# A nanobody against a metal-responsive regulator

How does a binder cover a surface where nonpolar side chains sit right beside charged ones? That is the problem posed by this largely helical site on a Cd(II)/Pb(II)-responsive transcriptional regulator from Pseudomonadota. Its alanines, valines and leucines lie among acidic and other polar groups, and burying such groups without a partner generally costs energy.

Target sequence: MRIGELSRSTGVDIETIRFYEKSGLLPPPARSENGYRDYAHAHLERLAFIRHCRALDMSLADVALLLDSLGTRDPEALVQVDVLVASQLGKVRARLKSMQALEAQLVALQKRCDADHDHHACGILEELVSAAHGEACACHPGATAASPGARPASADHADAAPRSR

Starting nanobody (VHH): QVQLVESGGGLVQAGGSLRLSCAASGSISSFYSVGWYRQAPGKQRELVAVINSEGFKLYADSVEGRSTISSDNAKNTVYLQLSSLKPEDTAVYYCNALQLNEGDPGKFDEYWGQGTQVTVSS

Co-folded model of the target and the binder:
Amino acid sequence: MRIGELSRSTGVDIETIRFYEKSGLLPPPARSENGYRDYAHAHLERLAFIRHCRALDMSLADVALLLDSLGTRDPEALVQVDVLVASQLGKVRARLKSMQALEAQLVALQKRCDADHDHHACGILEELVSAAHGEACACHPGATAASPGARPASADHADAAPRSR
Amino acid sequence: QVQLVESGGGLVQAGGSLRLSCAASGSISSFYSVGWYRQAPGKQRELVAVINSEGFKLYADSVEGRSTISSDNAKNTVYLQLSSLKPEDTAVYYCNALQLNEGDPGKFDEYWGQGTQVTVSS
């Protein structure tokens, strides 16, 4: 199939397909007699796998690891897959915790605005100003100033080497 | 090519502590992961601990709570701190690194050190 058909079938744009080919994630296609790229069904399957992993917020290096590990029985290679899955699960859990904290904050703000329909200042705006100044949020009367928003789970990764993303 | 050199092994009494070092010939920030494995005589090589490029750490059950893996990018060195050592911790400890291949960016190169002997006496 041509690159345009591969793009339509997978939902991956042509520039991204070309980038995966250049980066080694997608093997180079055969050439037709007229010199056009001729992608096989295996390219479609591999590209669908890459797209799925990327939708799970995996880095390109993570996807490369998974692709390199397909069909291996090497115990050390499988350890690296276990590390990847455990690392991704930790990131998902940290994001979920942050979203739950945000949900609770918005619910509390909504309740303060719903409790007063008169010509008072909106409690949402006052709470956002107070939170920006580090004051205790009135929507969370037991909360300390040190607890607004959960710290990202990245604190457990403080030993990470500097990498540009 | 990347070279890994382990150090810090030796003879230690049970209940003692050791810090193993894995010095890399290149920048450790270029590694996808760095890990420690060990092999006791007559046994298969097993994972001890691994740290990935984002700082996520994974420990084998046998050393969890007794070990800490860490990295120092300025020294291009990964450390394994072992405490409360037991005779069953006696093994050759190997440093392992995984790096994306420069010539084939879809593939990984795996590097092993020569190993350092840890002997725990009762």
């Amino acid at each position: 199939m041509r690159i345009g058909e591969l793009s339509r079938s997978t939902g991956v744009d042509i520039e991204t397909i070309r980038f995966y080919e250049k980066s080694g994630l997608l093997p180079p296609p055969a050439r037709s007699e007229n010199g056009y790229r001729d992608y096989a069904h295996a390219h479609l399957e591999r590209l669908a796998f890459i797209r799925h992993c990327r939708a799970l917020d995996m880095s390109l290096a993570d996807v490369a690891l998974l692709l390199d590990s397909l069909g291996t029985r090497d115990p050390e290679a499988l350890v690296q897959v276990d590390v990847l899955v455990a690392s991704q699960l930790g990131k998902v859990r940290a994001r979920l915790k942050s979203m739950q904290a945000l949900e609770a904050q918005l619910v509390a703000l909504q309740k303060r605005c719903d409790a007063d329909h008169d010509h008072h200042a909106c409690g949402i705006l006052e709470e956002l100003v107070s939170a920006a100044h580090g004051e205790a949020c009135a929507c969370h009367p037991g909360a300390t100033a040190a607890s607004p928003g959960a710290r990202p789970a990245s604190a457990d990764h403080a030993d990470a080497a500097p990498r540009s993303r | 090519q990347v070279q890994l050199v382990e150090s810090g092994g030796g003879l230690v009494q049970a209940g003692g502590s050791l810090r193993l070092s894995c010095a890399a010939s290149g920048s450790i920030s270029s590694f996808y992961s760095v890990g420690w494995y060990r092999q006791a005589p007559g046994k298969q090589r097993e994972l001890v601990a691994v740290i990935n490029s984002e700082g996520f750490k994974l420990y084998a059950d046998s050393v969890e709570g007794r070990s800490t893996i860490s990295s120092d990018n300025a020294k291009n060195t990964v450390y394994l701190q072992l405490s409360s050592l037991k005779p069953e911790d006696t093994a050759v400890y190997y440093c392992n690194a995984l790096q994306l291949n420069e010539g084939d960016p879809g593939k990984f190169d795996e590097y092993w050190g020569q190993g350092t002997q840890v002997t725990v006496s009762s």

Every structure and effect described here is computed, with designs scored on their predicted interfaces rather than measured. Numbering runs sequentially along each chain and follows no antibody scheme. Each design is built from the best one so far, called the reference, and compared with it. All edits are in the binder.

## CDR1, CDR3 and the target's helices

We begin with Y32R. In CDR1, Tyr32 lies against the target's Ala61, Asp62 and Leu65 and makes a hydrogen bond to Asp62. The design scores far below the reference, and its placement on the target is uncertain. Arginine could in principle pair with an aspartate, but a flexible, charged chain is probably a poor substitute for a ring covering alanine and leucine.

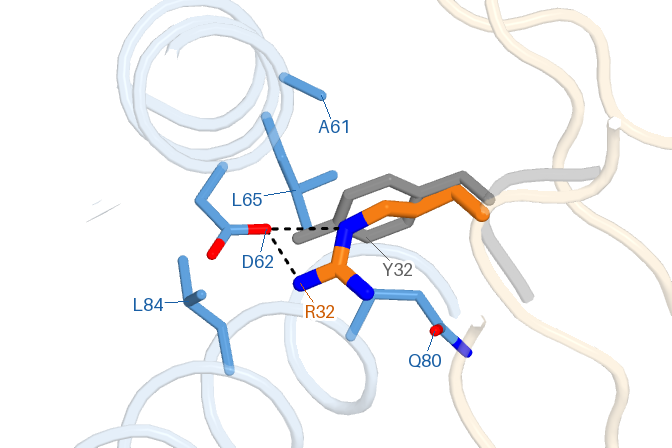
Y32R near the target's Ala61, Asp62 and Leu65, with the old side chain gray, the new one orange and target residues blue. In every panel, a dashed line is a polar contact in that particular model; a bond that most other predictions lack is treated as absent in the text.

F108H changes a CDR3 residue that rests on the same patch, at the target's Ala64 and Leu65. Predicted affinity falls. No reliable pose emerges, so new contacts cannot be assigned. Histidine keeps a ring, but a smaller and more polar one, which may suit these nonpolar neighbours less well.

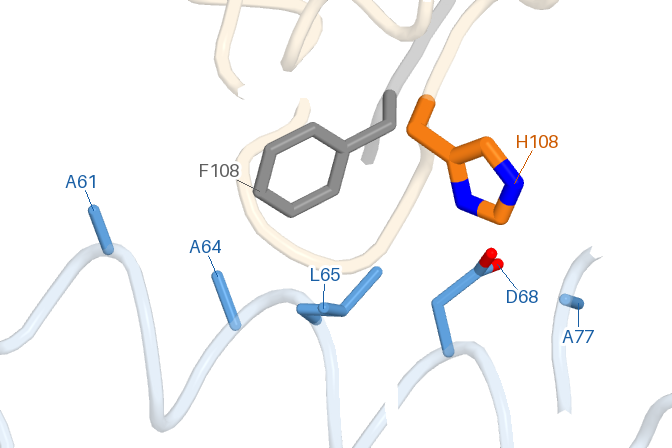
F108H beside the target's Ala64, Leu65 and Asp68.

The next design combines S33G and L58E. Ser33 in CDR1 hydrogen-bonds to the target's Gln80, while Leu58 in CDR2 touches the target's Val83. This pair is predicted to bind much worse, again with no dependable pose. Glycine removes the hydroxyl, and glutamate puts a negative charge where there was a nonpolar contact. Either could be costly, and the design cannot separate them.

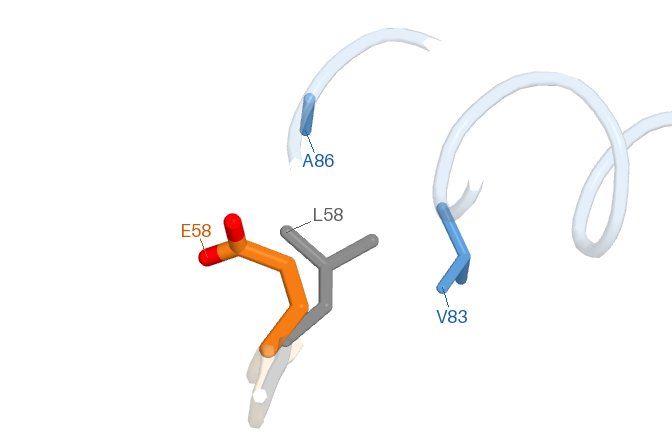
L58E, laid onto the earlier pose, near the target's Val83 and Ala86.

S33T alters that same serine, the partner of the target's Gln80, on its own. Predicted affinity rises sharply, and this design becomes the reference. Thr33 keeps the hydrogen bond and also presses against Gln80. The likely reason is threonine's extra methyl group, which adds contact surface without giving up the hydroxyl.

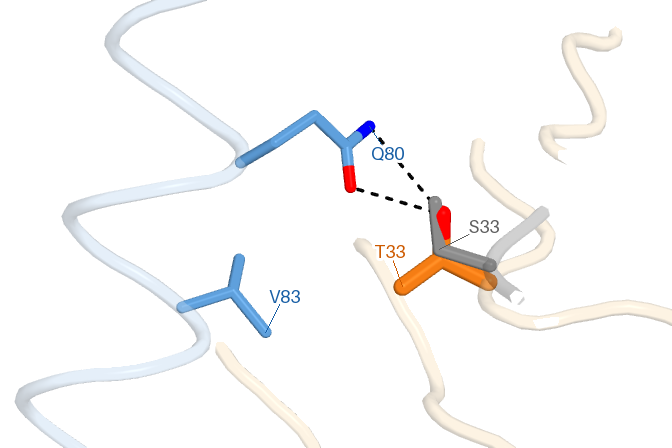
S33T with the target's Gln80 and Val83.

## The region around the target's Asp68

D104Y and K107H both lie in CDR3. Asp104 only grazes the target's Gly24, whereas Lys107 forms a salt bridge with the target's Asp68. The design scores about level with the reference, and neither edit is kept. Tyr104 finds no lasting contact, His107 hydrogen-bonds to Asp68, and the backbone hydrogen bond between binder Gly106 and target Ser23 disappears. A hydrogen bond may be an adequate replacement for the salt bridge here.

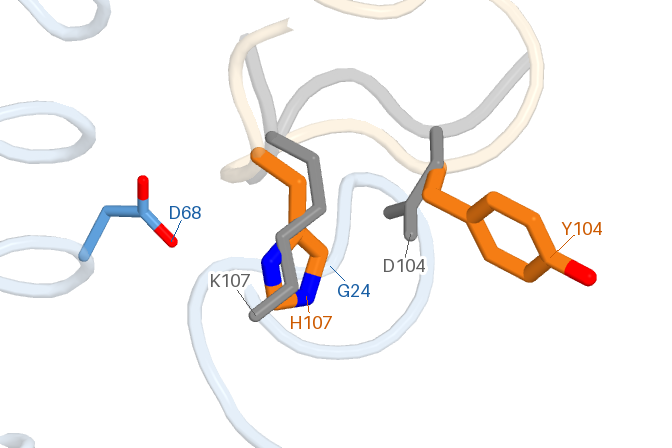
K107H and D104Y with the target's Asp68 and Gly24.

Y32L with K107Y changes the ring over the target's Ala61, Asp62 and Leu65, together with the lysine paired to its Asp68. Predicted affinity drops steeply, and the pose is too uncertain to interpret. Leucine supplies neither tyrosine's flat face nor its hydroxyl. Since position 107 accepts histidine, suspicion falls more on position 32, although the bulk of Tyr107 may also contribute.

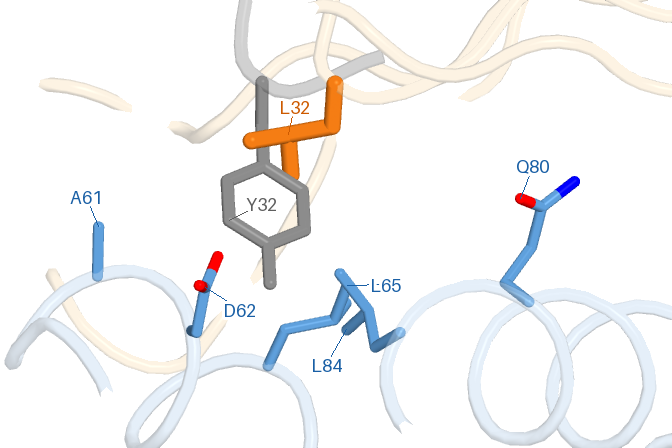
Y32L near the target's Ala61, Asp62 and Leu65.

## CDR2 and the helix bearing the target's Val83

Now consider L58Y with E110R. Leu58 contacts the target's Val83, and Glu110 in CDR3 sits close to the target's Glu76, a like charge. The design is predicted to bind better, so both edits enter the reference. Tyr58 spreads across the target's Asp82, Val83 and Ala86, while Arg110 makes only light contact with its Glu76, Ala77 and Gln80. Broader coverage and relief of charge repulsion are both plausible causes.

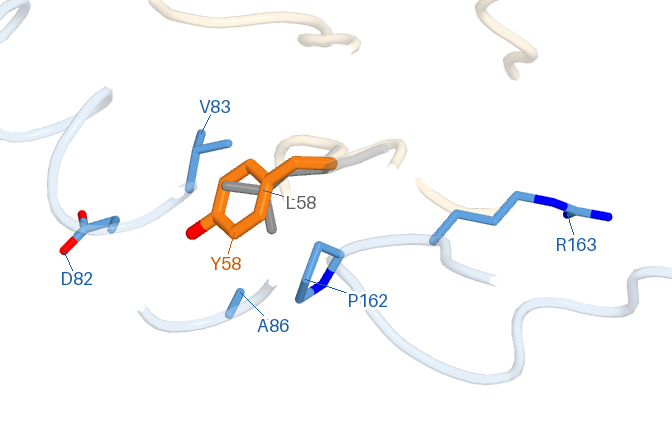
L58Y, with the old binder laid onto the new pose, by the target's Asp82, Val83 and Ala86.

F56L and K57N change neighbours in CDR2. Phe56 covers the target's Val83, Ala86 and Ser87, and Lys57 has no consistent partner. The result scores below the reference. Leu56 still reaches Ala86 and Ser87 but loses Val83, and Asn57 remains unengaged. The shorter reach of leucine is the more visible explanation, though removing the lysine's charge could matter too.

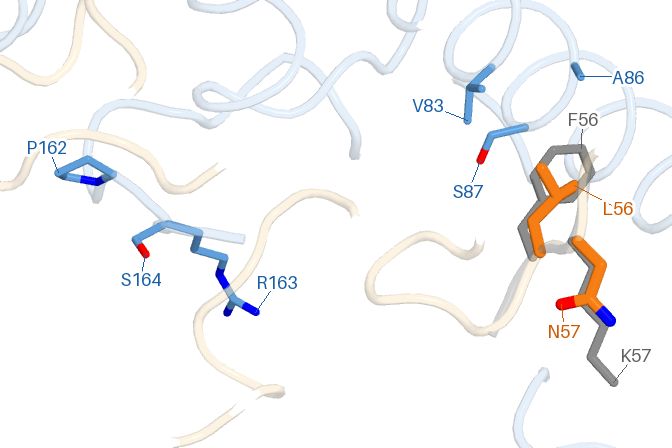
F56L and K57N near the target's Val83, Ala86 and Ser87.

Y58K replaces the ring lying across the target's Asp82, Val83 and Ala86, and is paired with Y59W, at a position with no stable target contact. Predicted affinity is essentially unchanged, and the reference stands. Lys58 touches Val83 and Ala86, presumably through its hydrocarbon stem, while Trp59 stays out of the interface. Elsewhere, binder Tyr37 gains contact with target Val79, and Arg110 takes over from binder Arg45 in the salt bridge to target Glu76. Position 58 apparently does not require a ring.

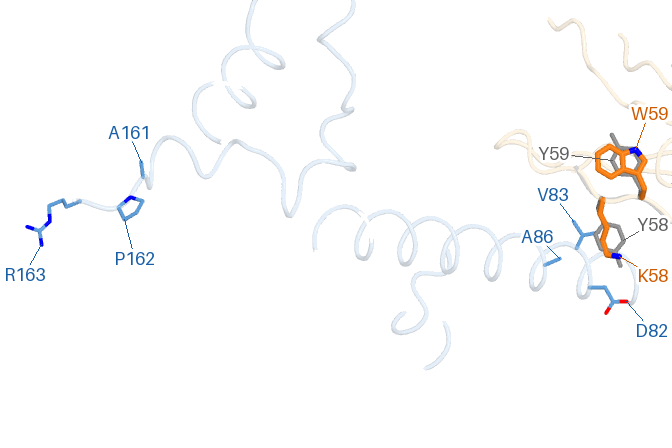
Y58K and Y59W near the target's Asp82, Val83 and Ala86.

## CDR3 from the target's Ser23 to its Gln80

P105A edits a CDR3 proline that leans on the target's Ser23. The design scores much the same as the reference and is not carried forward. Ala105 merely brushes the target's Gly24 and Leu25. This suggests that neither the proline's contact nor its rigid backbone contributes much.

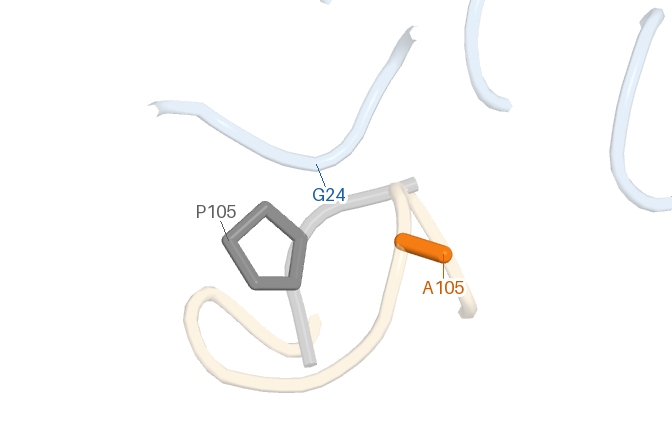
P105A, with the old binder laid onto the new pose, near the target's Gly24.

L98I and R110G come together. Leu98 sits against the target's Gln80, and Arg110 lightly touches its Glu76, Ala77 and Gln80. The pair is predicted to bind far worse. The binder shifts, Ile98 meets the target's Val83 instead, and Gly110 hardly reaches Glu76. Binder Thr33 loses its hold on Gln80 and binder Arg45 its salt bridge, and new contacts further along the helix evidently do not compensate. Isoleucine's branching near the backbone, the missing positive charge, or both may be responsible.

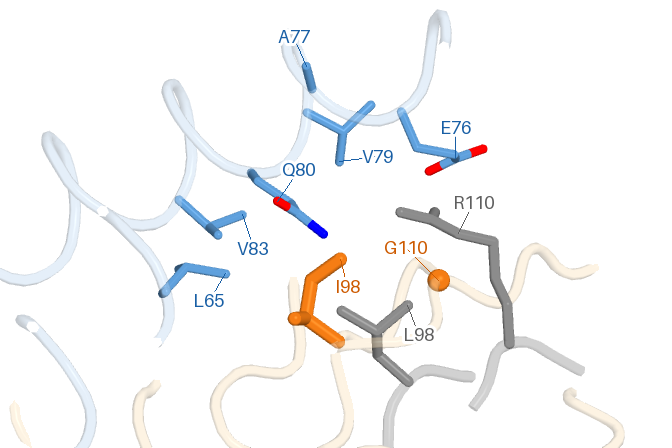
L98I and R110G with the target's Glu76, Gln80 and Val83.

P105E with R110M replaces the proline at the target's Ser23 and the arginine near its Glu76. This design scores well below the reference, by a large margin. It adopts a different pose, in which Glu105 has no steady partner and Met110 lies against the target's Glu76 and Val79. Both edits make CDR3 more negative, which plausibly suits an acidic surface poorly.

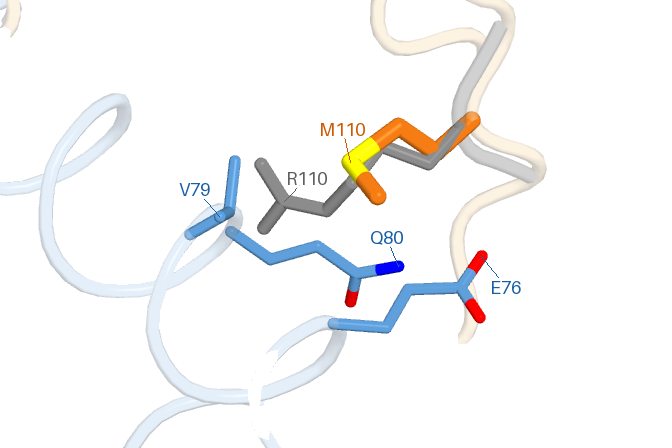
R110M, with the old binder laid onto the new pose, by the target's Glu76, Val79 and Gln80.

L98A tests by itself the leucine that contacts the target's Gln80. Predicted affinity declines. Ala98 scarcely reaches Gln80, and the hydrogen bond from binder Asn52 to target Ser87 is also lost. Leucine probably fills space that alanine leaves empty, and the earlier isoleucine design hints that shape matters as well as size.

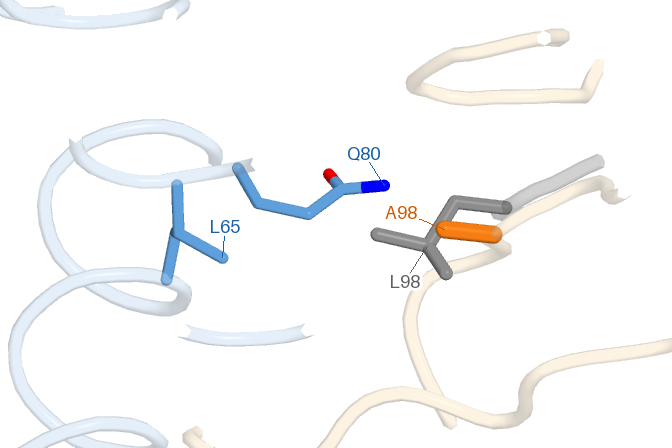
L98A with the target's Leu65 and Gln80.

L100I and R110K change two light contacts, Leu100 at the target's Ala64 and Arg110 at its Glu76, Ala77 and Gln80. The design is predicted to bind about as well as the reference, which stays in place. Ile100 settles against the target's Ala61, and Lys110 forms a salt bridge with its Asp74. With several acidic groups nearby, a positive charge at 110 may matter more than its exact partner.

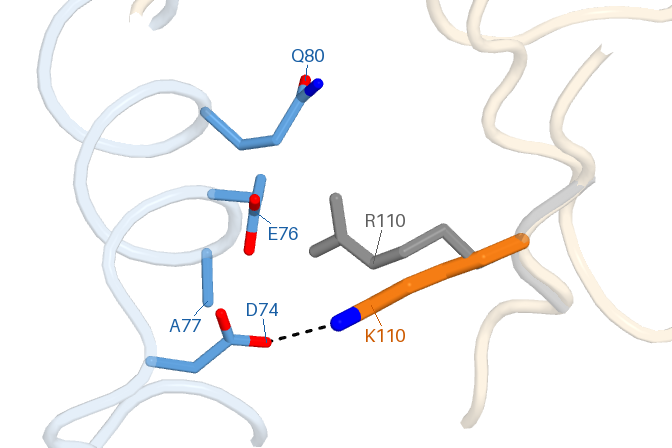
R110K among the target's Asp74, Glu76, Ala77 and Gln80.

Q99R and N101S alter two CDR3 residues with no persistent target contact. Predicted affinity rises, and both edits join the reference. Neither new side chain engages the target steadily. Binder Tyr37 gains contact with target Val79, and Arg110 replaces binder Arg45 as the partner of target Glu76. The same rearrangement brings no gain with Y58K and Y59W, so the contacts do not explain this result. Added positive charge or altered loop shape are possibilities.

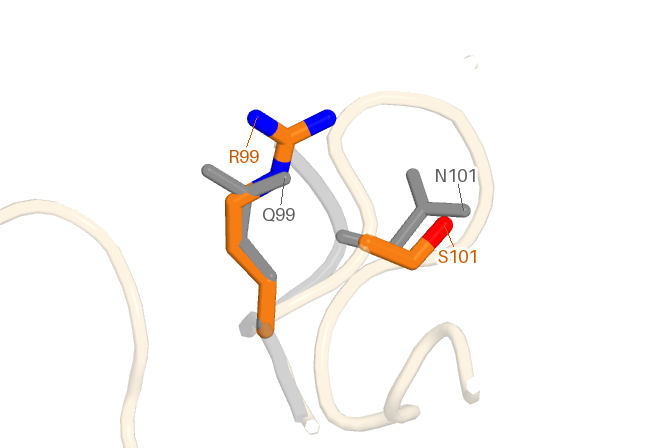
Q99R and N101S, with no target residue close enough to be drawn.

## The target's Leu65 patch and its surroundings

F108T revisits the phenylalanine resting on the target's Ala64 and Leu65. It scores below the reference. Thr108 contacts Leu65 and makes side-chain and backbone hydrogen bonds to the target's Asp68. However, binder Lys107 loses its salt bridge to Asp68, Gly106 its bond to target Ser23, and Tyr37 its contact with target Val79, although Arg45 regains target Glu76. As with histidine, a smaller, more polar residue seems unable to replace the phenyl ring, even when it makes new hydrogen bonds.

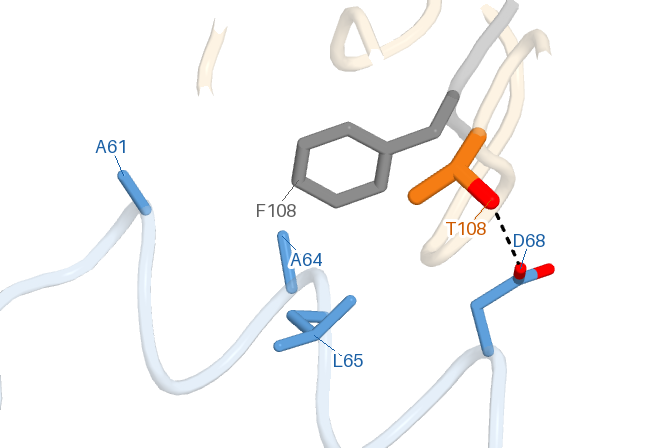
F108T beside the target's Ala64, Leu65 and Asp68.

T33S is combined with R110T. Thr33 both touches and hydrogen-bonds to the target's Gln80, and Arg110 now forms salt bridges with its Asp68 and Glu76. Predicted affinity falls a long way. In a shifted pose, Ser33 only skims the target's Val83 and Ser87, while Thr110 touches Glu76 and takes up a hydrogen bond to Gln80. Binder Tyr32 loses target Ala61 and Leu65 as CDR2 moves along the helix. Undoing the favorable S33T edit is a likely cause, and losing the charge may add to it.

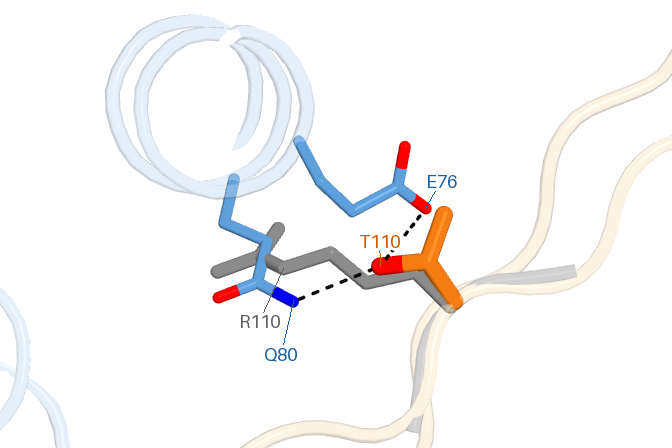
R110T, with the old binder laid onto the new pose, near the target's Glu76 and Gln80.

Y32T with P105R changes the tyrosine on the target's Ala61, Asp62 and Leu65 and the proline on its Ser23. The design is predicted to bind much worse. Thr32 retains only a faint contact with Leu65, and Arg105 grazes the target's Ser23 and Gly24. Salt bridges from binder Lys107 to target Asp68 and from Arg110 to target Glu76 also go. Every replacement of Tyr32 accompanies a large fall, which points to the lost ring, although Arg105 is not tested alone.

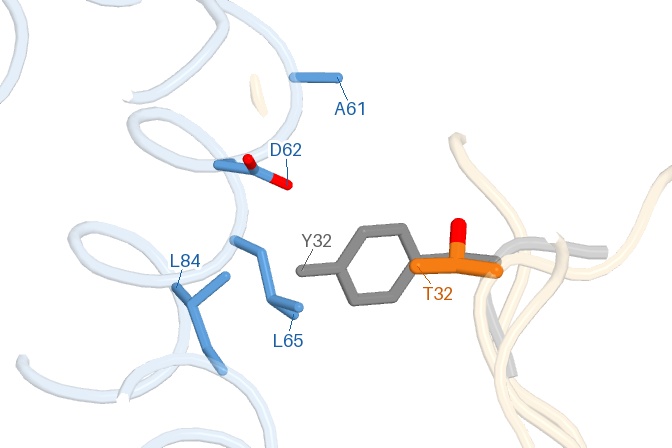
Y32T near the target's Ala61, Asp62 and Leu65.

## What this target wants

The best design overall carries S33T, L58Y, Q99R, N101S and E110R. It scores far above the starting nanobody, and its interface is predicted with confidence.

Final sequence: QVQLVESGGGLVQAGGSLRLSCAASGSISSFYTVGWYRQAPGKQRELVAVINSEGFKYYADSVEGRSTISSDNAKNTVYLQLSSLKPEDTAVYYCNALRLSEGDPGKFDRYWGQGTQVTVSS

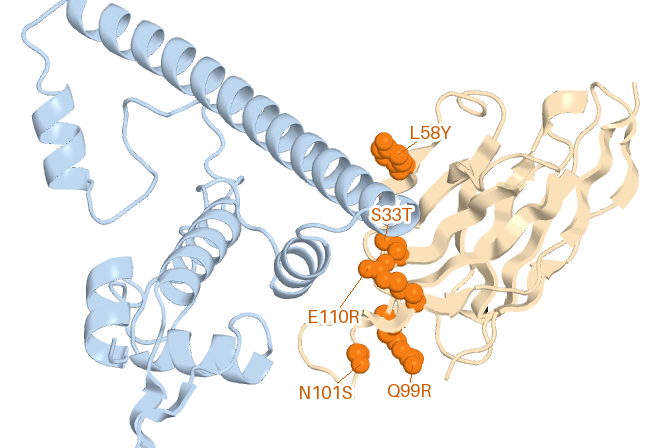
The final complex, with the target pale blue, the binder pale orange and side chains that differ from the start as orange spheres.

The predictions favor aromatic cover for the target's nonpolar patches: binder Tyr32 over Ala61 and Leu65, with a hydrogen bond to Asp62, Phe108 over Ala64 and Leu65, and, less certainly, Phe56 over Val83 and Ala86. At the target's Gln80, they favor Thr33, which offers both hydroxyl and methyl, accompanied by Leu98. Binder position 58 accepts tyrosine or lysine, both long enough to span the target's Val83 and Ala86.

Near the target's Asp68 and Glu76, the predictions favor arginine or lysine at binder position 110 and lysine or histidine at 107, though these preferences come from paired edits. Arg99 and Ser101 are favored together, for reasons that remain unclear. The changes to avoid are replacing the rings at 32 and 108, shrinking the side chains at 33 and 98 and, more tentatively, adding acidic residues at 58 or 105 or removing the positive charge at 110.